A phenylalanine sits amid the leucines, isoleucines and polar residues of a mostly helical site on this target, an excisionase-family DNA binding domain-containing protein from Alphaproteobacteria.

Target sequence: MNVFHTVEQVAERLGLHPKTVLRFIREGRLRATRVGKSYRIIASDLDAFAGVDTSAAKHSVRVTSILEVGDLDLDRAQTIATFLSTAIMSTQARPNPIQLTTAFDDAARLLKVVIIGTPADTAQLLQLTQIQLENLR

Starting minibinder, 90 residues: SSIFYGAFAGLLYQAALTGDFESAKKMSKQMAELALRVAGEPQYAEFHKKFEKLSKKQEKKLKKIVKELRKQGKTPKEIGEVLFDWIAAQ

Backbone model:
């Protein structure tokens, strides 16, 4: 996983010219560390910079969802838990990262999953979970 | 990056770890369609086309990659991303 981005990678991701990204760095709008002759931008700082939409935000909404998946053995529960944790790790650098907690009760054959995030992130994770469940049998 | 990149990394890790590529190809199609529909991310449909066409020899290679990277202590996320890049380069 790439924890740092170059100016060119940031420009490509944002749809900007590299000189514009450099201007943001010089203006202090995007934090960057100089390593040798080049800049390195921490992925979390890029996501924080890119994730603020001052024109669109109307309401701050967080969803807490609790999934209880029954009739699972340990191997299937681990498959689902690993899939979900891997899926959300790319979001860790966001201003509002997804929070995920899983717990498996072997005696009850029950996996509990707690997801806290925006409505859009939650909906995507729930739909991905459903795809996993439909194919695990 | 998006939830879908991480989701594909997780899918590939599990497929190569278990050897169940047929189920993974089916899920890959569903996930690529979802990514396009709800996130406007068409790049996963192109990835799916390459993943769907993997030969048994290529699948065997991915299984070896997972076993080696696990011995090195790499996480499922790190491994899945390597698998993603390997397939995308095919």
């Amino acid at each position: 996983m790439n924890v740092f981005h170059t100016v060119e990678q940031v420009a490509e991701r944002l749809g900007l010219h590299p000189k514009t990204v450099l201007r943001f760095i010089r203006e202090g709008r995007l934090r960057a560390t100089r390593v040798g002759k080049s800049y390195r931008i921490i992925a979390s700082d890029l996501d924080a910079f890119a994730g603020v939409d001052t024109s669109a935000a109307k309401h701050s909404v967080r969803v807490t969802s609790i999934l209880e998946v029954g009739d699972l053995d340990l191997d299937r529960a681990q498959t689902i838990a690993t899939f979900l944790s891997t899926a959300i790790m790319s979001t860790q650098a966001r201003p509002n990262p997804i929070q995920l907690t899983t717990a498996f009760d072997d005696a009850a054959r029950l996996l509990k999953v707690v997801i806290i995030g925006t409505p859009a992130d939650t909906a995507q994770l729930l739909q991905l979970t459903q795809i996993q469940l439909e194919n695990l049998r | 990056s998006s939830i879908f990149y991480g989701a594909f990394a997780g899918l590939l890790y599990q497929a190569a770890l278990t050897g169940d590529f047929e189920s993974a190809k089916k899920m890959s199609k569903q996930m690529a369609e979802l990514a396009l529909r709800v996130a406007g991310e068409p790049q996963y449909a192109e990835f799916h086309k390459k993943f769907e066409k993997l030969s048994k020899k290529q699948e065997k290679k991915l299984k070896k990659i997972v076993k080696e990277l696990r011995k090195q202590g790499k996480t499922p996320k790190e491994i899945g991303e390597v698998l993603f890049d390997w397939i995308a380069a095919q």

That residue, target Phe83, lay with Leu128 against the binder's Ala7 and Met31. The binder's helices 1 and 2 supplied most of the interface, while helix 5 reached target Thr82 and Met89. Each round mutated the template, meaning the best design so far. All structures and outcomes were computed, and none was measured at the bench.

Round 1 introduced A7V and P76T, and the result was a large decline in predicted binding. Binder Ala7 had nestled against target Phe83 and Leu128, and Pro76 against Thr82. The variant could not be placed reliably on the target. Valine may have crowded a tight spot, or threonine may have disturbed helix 5, but the two effects could not be separated.

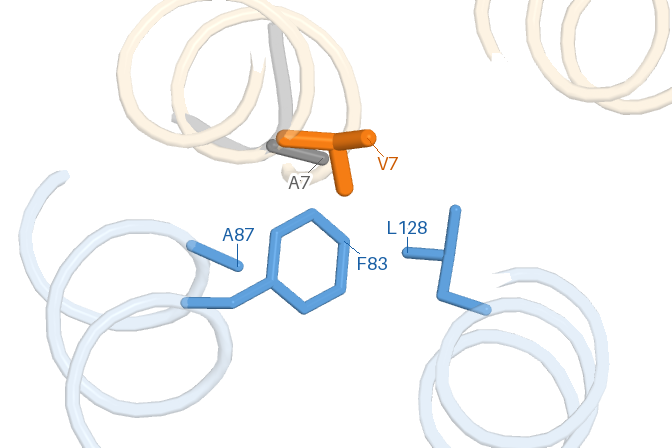
A7V overlaid on the template's pose near target Phe83, Ala87 and Leu128, with the old side chain gray, the new one orange and target residues blue. Each close-up shows one of several predicted models, with close polar atoms joined by dashes; the description keeps to bonds found in a majority of the models.

With K77R, in round 2, the binder was expected to hold the target much as before. Arginine kept this helix 5 position against target Met89 and added a hydrogen bond to the Thr86 backbone. The pose shifted, leaving target Arg31 near the new positive charge but also in a salt bridge with binder Glu81. Gains and costs may have cancelled.

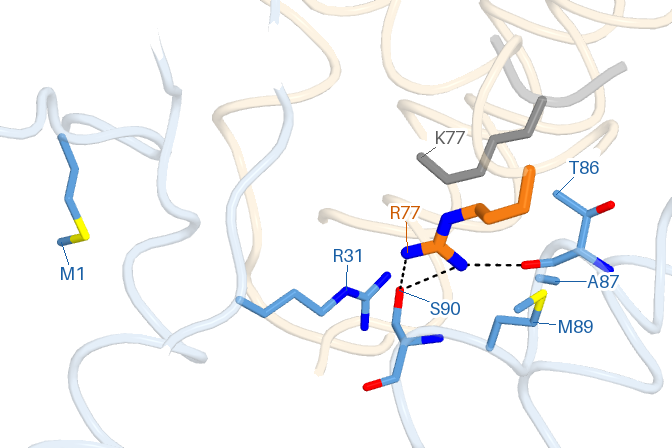
K77R with target Arg31, Thr86, Met89 and Ser90.

In round 3, F4L and G10L together reduced modelled binding. Both lay in helix 1. Leu4 only grazed target Gln124 and Leu128, where phenylalanine had rested, while Leu10 pressed against target Thr82, Phe83 and Thr86. Hydrogen bonds formed elsewhere, but the one between binder Ser2 and target Ser90 disappeared. Either mutation could have been responsible, and the starting design remained the template.

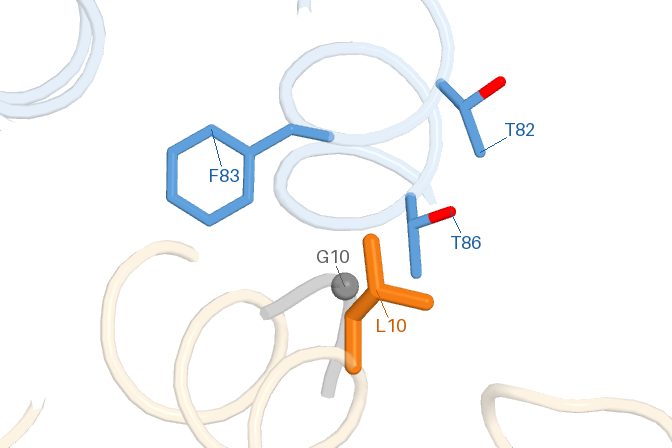
G10L with target Thr82, Phe83 and Thr86.

F4Q, in round 4, was predicted to be an improvement. The ring's contacts with target Gln124 and Leu128 gave way to a hydrogen bond with Gln124, which binder Ile3 now touched as well. Glutamine side chains can both donate and accept hydrogen bonds, so pairing two of them plausibly suited this spot. The variant became the template.

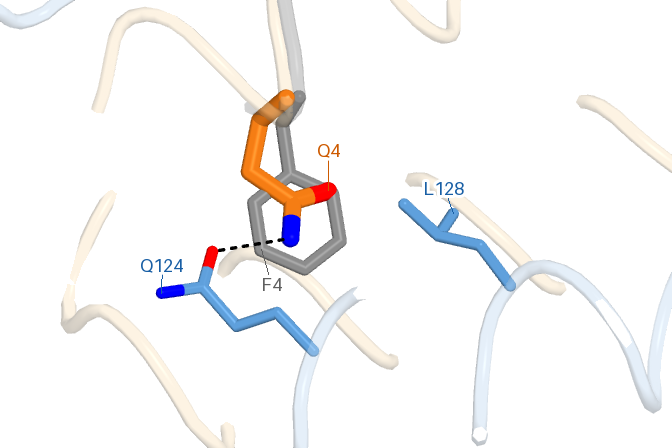
F4Q near target Gln124 and Leu128, with the old binder overlaid on the new pose.

Checked in silico in round 5, K77Y looked like an upgrade. Lysine had lain against target Met89 and Ser90, and tyrosine extended that contact to Thr86. Arginine had also reached Thr86 without benefit, which suggested that a broad, uncharged ring suited this surface better than a flexible cation. Tyr77 was carried forward.

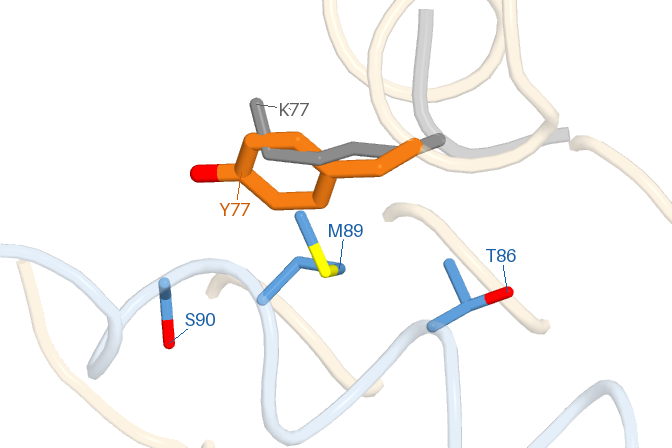
K77Y with target Thr86, Met89 and Ser90.

Round 6 brought in S1Q and yielded no real shift in predicted binding. The binder's first residue went from brushing target Ser90 to lying against it with a backbone-to-backbone hydrogen bond. Chain ends are often mobile, which may have limited the value of that bond. Ser1 stayed.

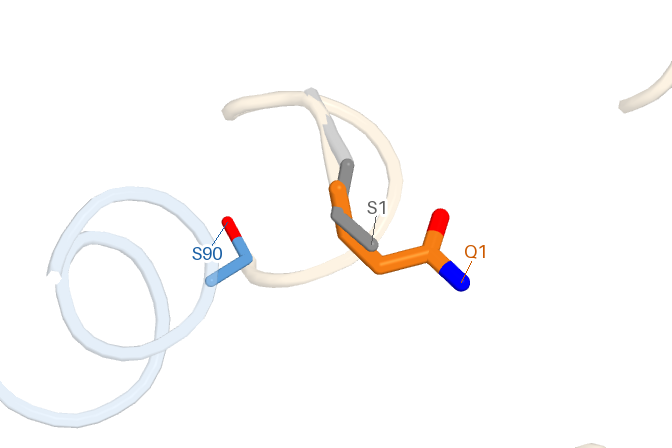
S1Q with target Ser90.

With M27V, in round 7, modelled binding remained about the same. Methionine in helix 2 had spanned target Ile131, Gln132 and Asn135, whereas the shorter valine reached only Asn135. The lost contacts apparently mattered little, and the template was unchanged.

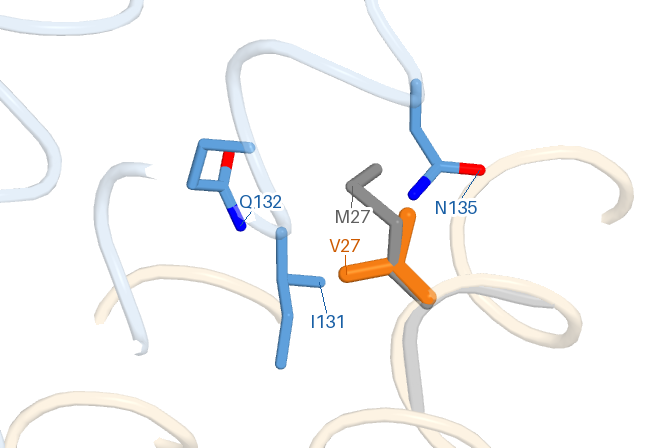
M27V near target Ile131, Gln132 and Asn135, with the old binder overlaid on the new pose.

In round 8, S1H did not appreciably alter computed binding. Serine had skimmed target Ser90, and histidine came near Thr91 and Arg94 too without settling on any of them. The larger side chain thus found no firm partner and was not kept.

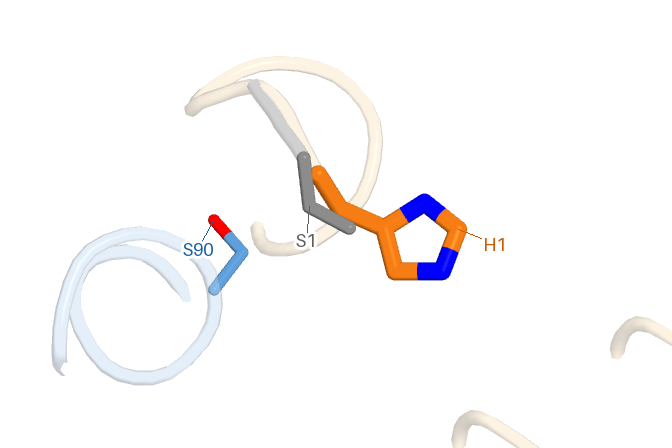
S1H with target Ser90.

Q4F with Q14I, in round 9, was a predicted improvement. Binder Phe4 gave up the hydrogen bond and again covered target Gln124 and Leu128. Further along helix 1, Gln14 had been only loosely in touch with target Thr79 and Thr82, whereas isoleucine fitted against both and against Phe83. Binder Ile3 also traded target Asp121 for Thr91 and Leu128, and Ser1 gained a backbone hydrogen bond with target Arg94.

Isoleucine is a natural partner for threonine methyl groups and an aromatic ring. Since Q4F reversed an earlier gain, Ile14 was a tempting explanation, but it was never tested alone. Both mutations entered the template.

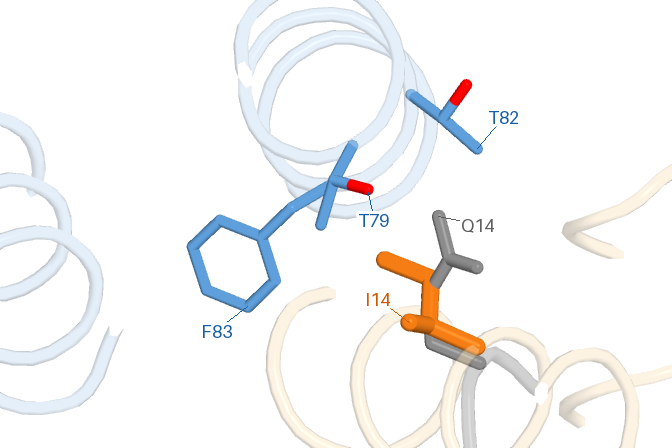
Q14I with target Thr79, Thr82 and Phe83.

Modelled in round 10, I3W with K26T looked like a severe downgrade. Binder Ile3 had sat among target Thr91, Ile98, Gln124, Leu125 and Leu128. Tryptophan reached Ile88 and hydrogen-bonded to Asp121 but lost Leu128. Backbone hydrogen bonds from binder Ser1 and Gly6 to the target also vanished, as did the contact of Ile14 with target Thr82. Position 26 stayed at the fringe, near target Asn135, so displacement of helix 1 by the bulky ring was a plausible but unproven cause. The pair was dropped.

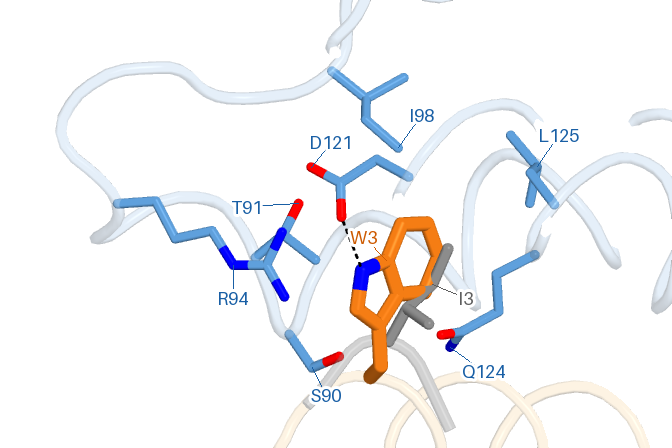
I3W with target Thr91, Ile98, Asp121, Gln124 and Leu125.

Introducing I3F and M31F in round 11 gave a decline in predicted binding. Each ring kept its predecessor's target partners, around Ile98 and Leu125 for position 3 and at Phe83, Leu128 and Ile131 for position 31. However, binder Ala7 parted from target Phe83. One or both rigid rings may have propped the surfaces apart, and neither was retained.

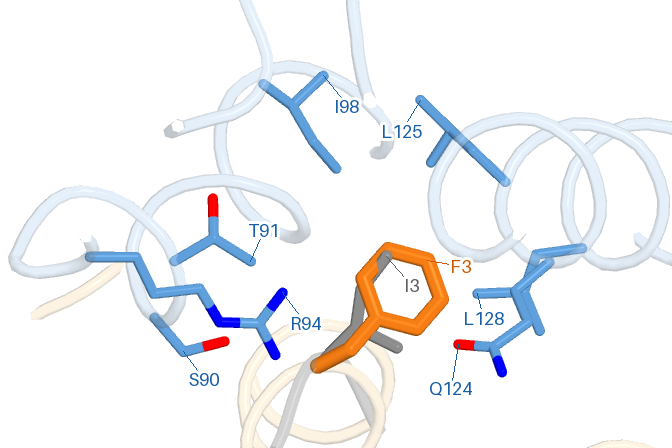
I3F near target Thr91, Ile98, Leu125 and Leu128, with the old binder overlaid on the new pose.

With S23D, in round 12, the design was expected to bind about as well as the template. Serine and aspartate alike made only glancing contact from helix 2 with target Asn135 and Arg137. The new negative charge formed no salt bridge with that arginine, and Ser23 stayed.

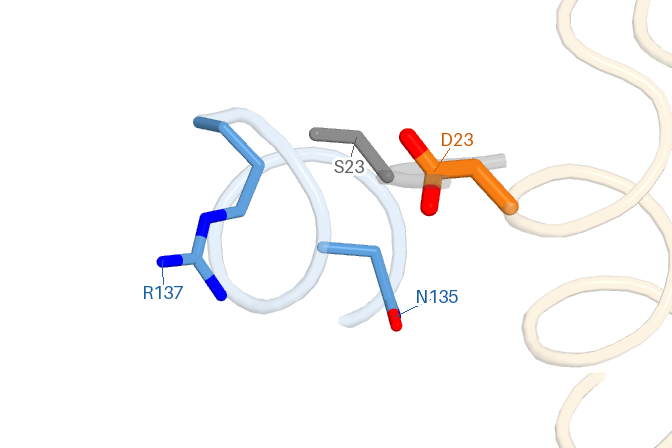
S23D with target Asn135 and Arg137.

In round 13, G10A left computed binding essentially unaltered. Glycine had scarcely met target Phe83 and Thr86, while alanine's methyl group rested on both and on Ala87. Binder Ile3 meanwhile exchanged target Leu128 for Ile88. There seemed to be room for a small side chain but no reward for it, so glycine remained.

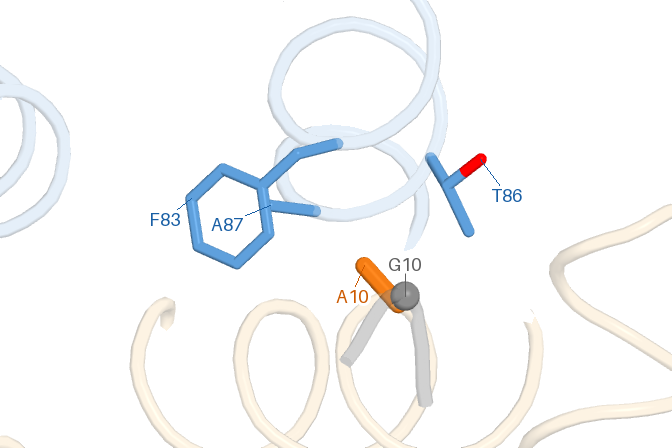
G10A with target Phe83, Thr86 and Ala87.

L34F, in round 14, was likely a wash according to the prediction. The ring preserved leucine's contacts from helix 2 to target Gln127 and Leu128 and added Gln124, but binder Val38 lost its own contact with Gln124. One residue appeared to have taken over another's job, and the template kept leucine.

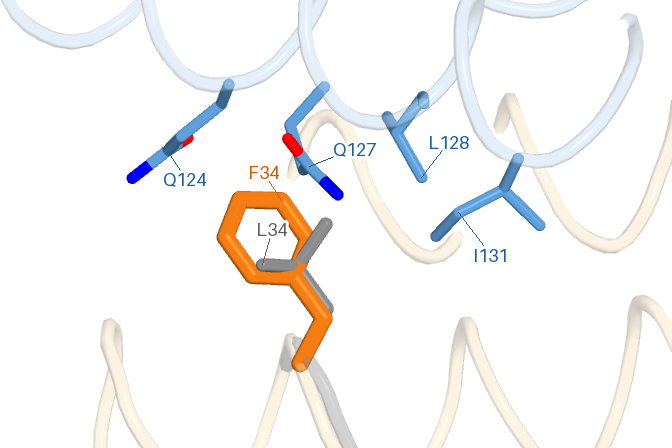
L34F near target Gln124, Gln127 and Leu128, with the old binder overlaid on the new pose.

Checked computationally in round 15, S2N with L36I looked neutral. Binder position 2 kept its backbone hydrogen bond with target Ser90, and position 36 in helix 2 had no lasting contact with the target in either form. Binder Ile3 slipped off target Thr91 at no evident cost. Neither mutation was adopted.

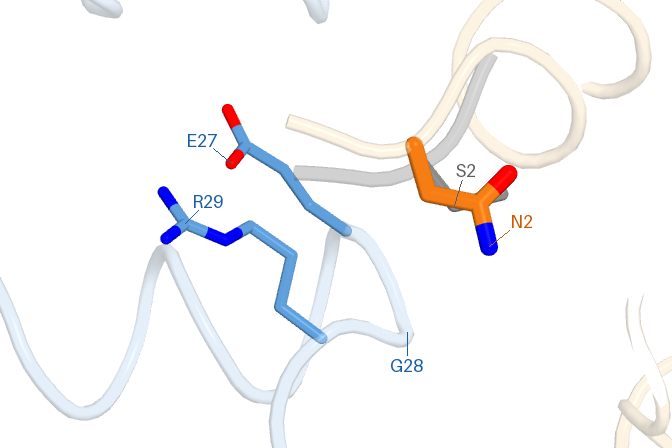
S2N with target Glu27, Gly28 and Arg29, the old binder overlaid on the new pose.

Round 16 introduced L11V, and predicted binding hardly moved. Leucine in helix 1 had only brushed target Phe83 and Gln132, whereas valine sat more closely on Phe83. As with G10A, extra contact with that ring brought no clear gain, and the template stood.

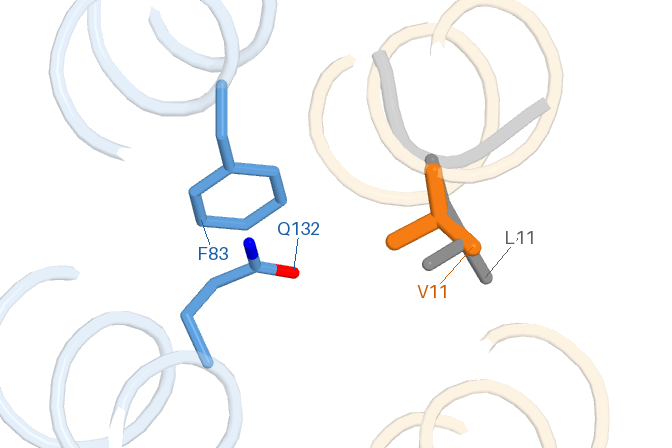
L11V with target Phe83 and Gln132.

With M27S, in round 17, the modelled binder held on much as before. Serine replaced methionine's packing with hydrogen bonds to target Gln132 and Asn135, and binder Ser23 and Gln30 formed others nearby. Together with M27V, this suggested a tolerant, largely polar edge of the site. Met27 was retained.

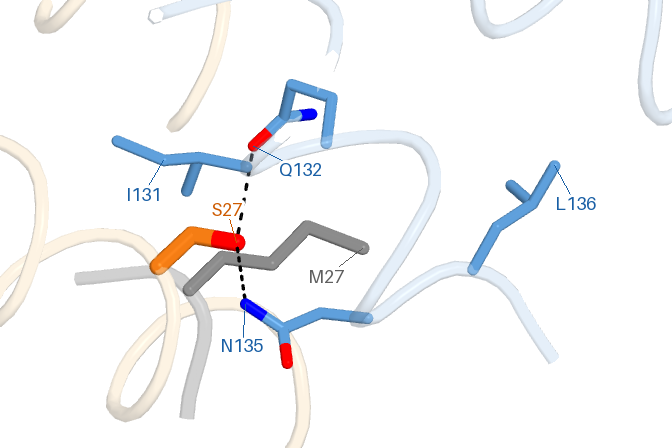
M27S with target Ile131, Gln132 and Asn135.

In round 18, Q30K made no clear difference to predicted binding. Lysine kept the contact from helix 2 to target Ile131 and added a salt bridge with Glu134. Surface charges must shed some water to pair, which may have offset the attraction. The mutation was not carried forward.

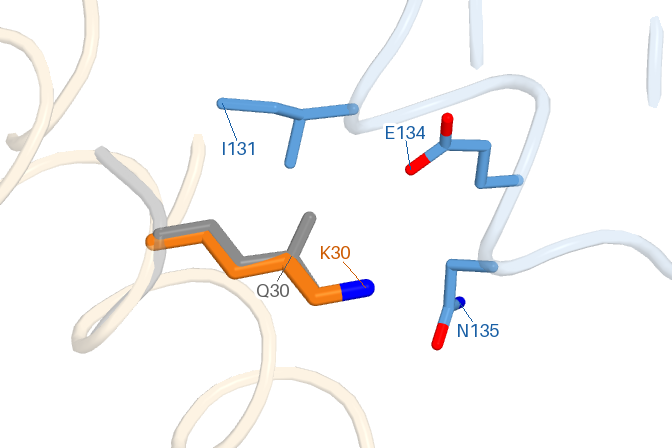
Q30K with target Ile131, Glu134 and Asn135.

Examined in silico in round 19, L11P with Y77H looked like a major downgrade. Binder Pro11 touched target Phe83, but proline lacks the amide hydrogen that holds a helix together. Binder Ile3 lost target Thr91 and Ile98, and Gly6 lost its hydrogen bond to Ser90, consistent with a disturbed helix 1. The smaller His77 kept target Thr86 and Met89 but no longer reached Ser90. Either mutation could have contributed, and both were discarded.

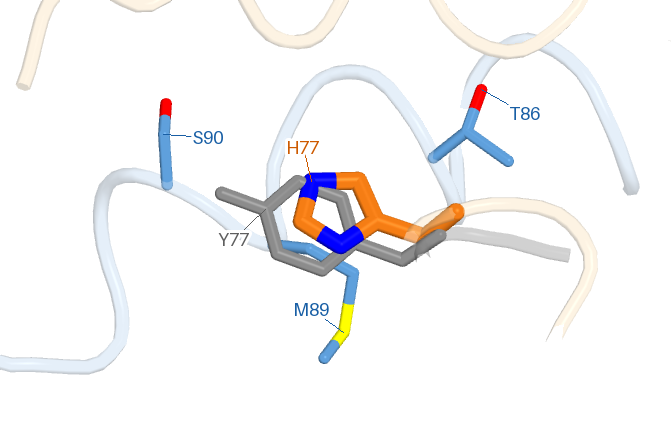
Y77H with target Thr86, Met89 and Ser90.

The best design overall was the template from round 9, predicted to bind far better than the start. Because position 4 had returned to phenylalanine, it differed only by Q14I and K77Y.

Final sequence: SSIFYGAFAGLLYIAALTGDFESAKKMSKQMAELALRVAGEPQYAEFHKKFEKLSKKQEKKLKKIVKELRKQGKTPYEIGEVLFDWIAAQ

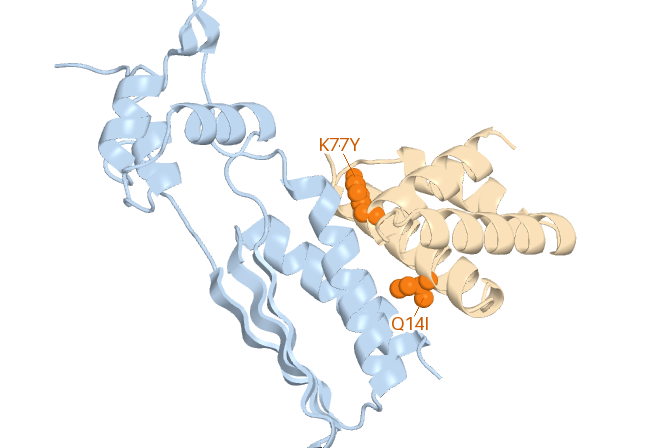
The final complex, with the target pale blue, the binder pale orange and the changed side chains, Ile14 and Tyr77, as orange spheres.

The predictions favored a closely fitted nonpolar core, with binder Ala7 and Met31 against target Phe83 and Leu128, and binder Ile3 against Ile98 and Leu125. Around it they favored a branched hydrophobic residue at binder position 14, an uncharged aromatic tyrosine at 77, and backbone hydrogen bonds tying the binder's first residues to target Ser90 and Arg94. Position 4 accommodated either glutamine or phenylalanine, with glutamine ahead in the only direct comparison.

Mutations at binder positions 1, 2, 23, 27, 30, 34 and 36 made little predicted difference, even when they added a hydrogen bond or salt bridge. The changes to avoid were less certain, because every setback came from a pair of mutations. The chief suspects were large rings at positions 3 and 31, extra bulk at 7, a side chain as large as leucine at 10, and proline within helix 1.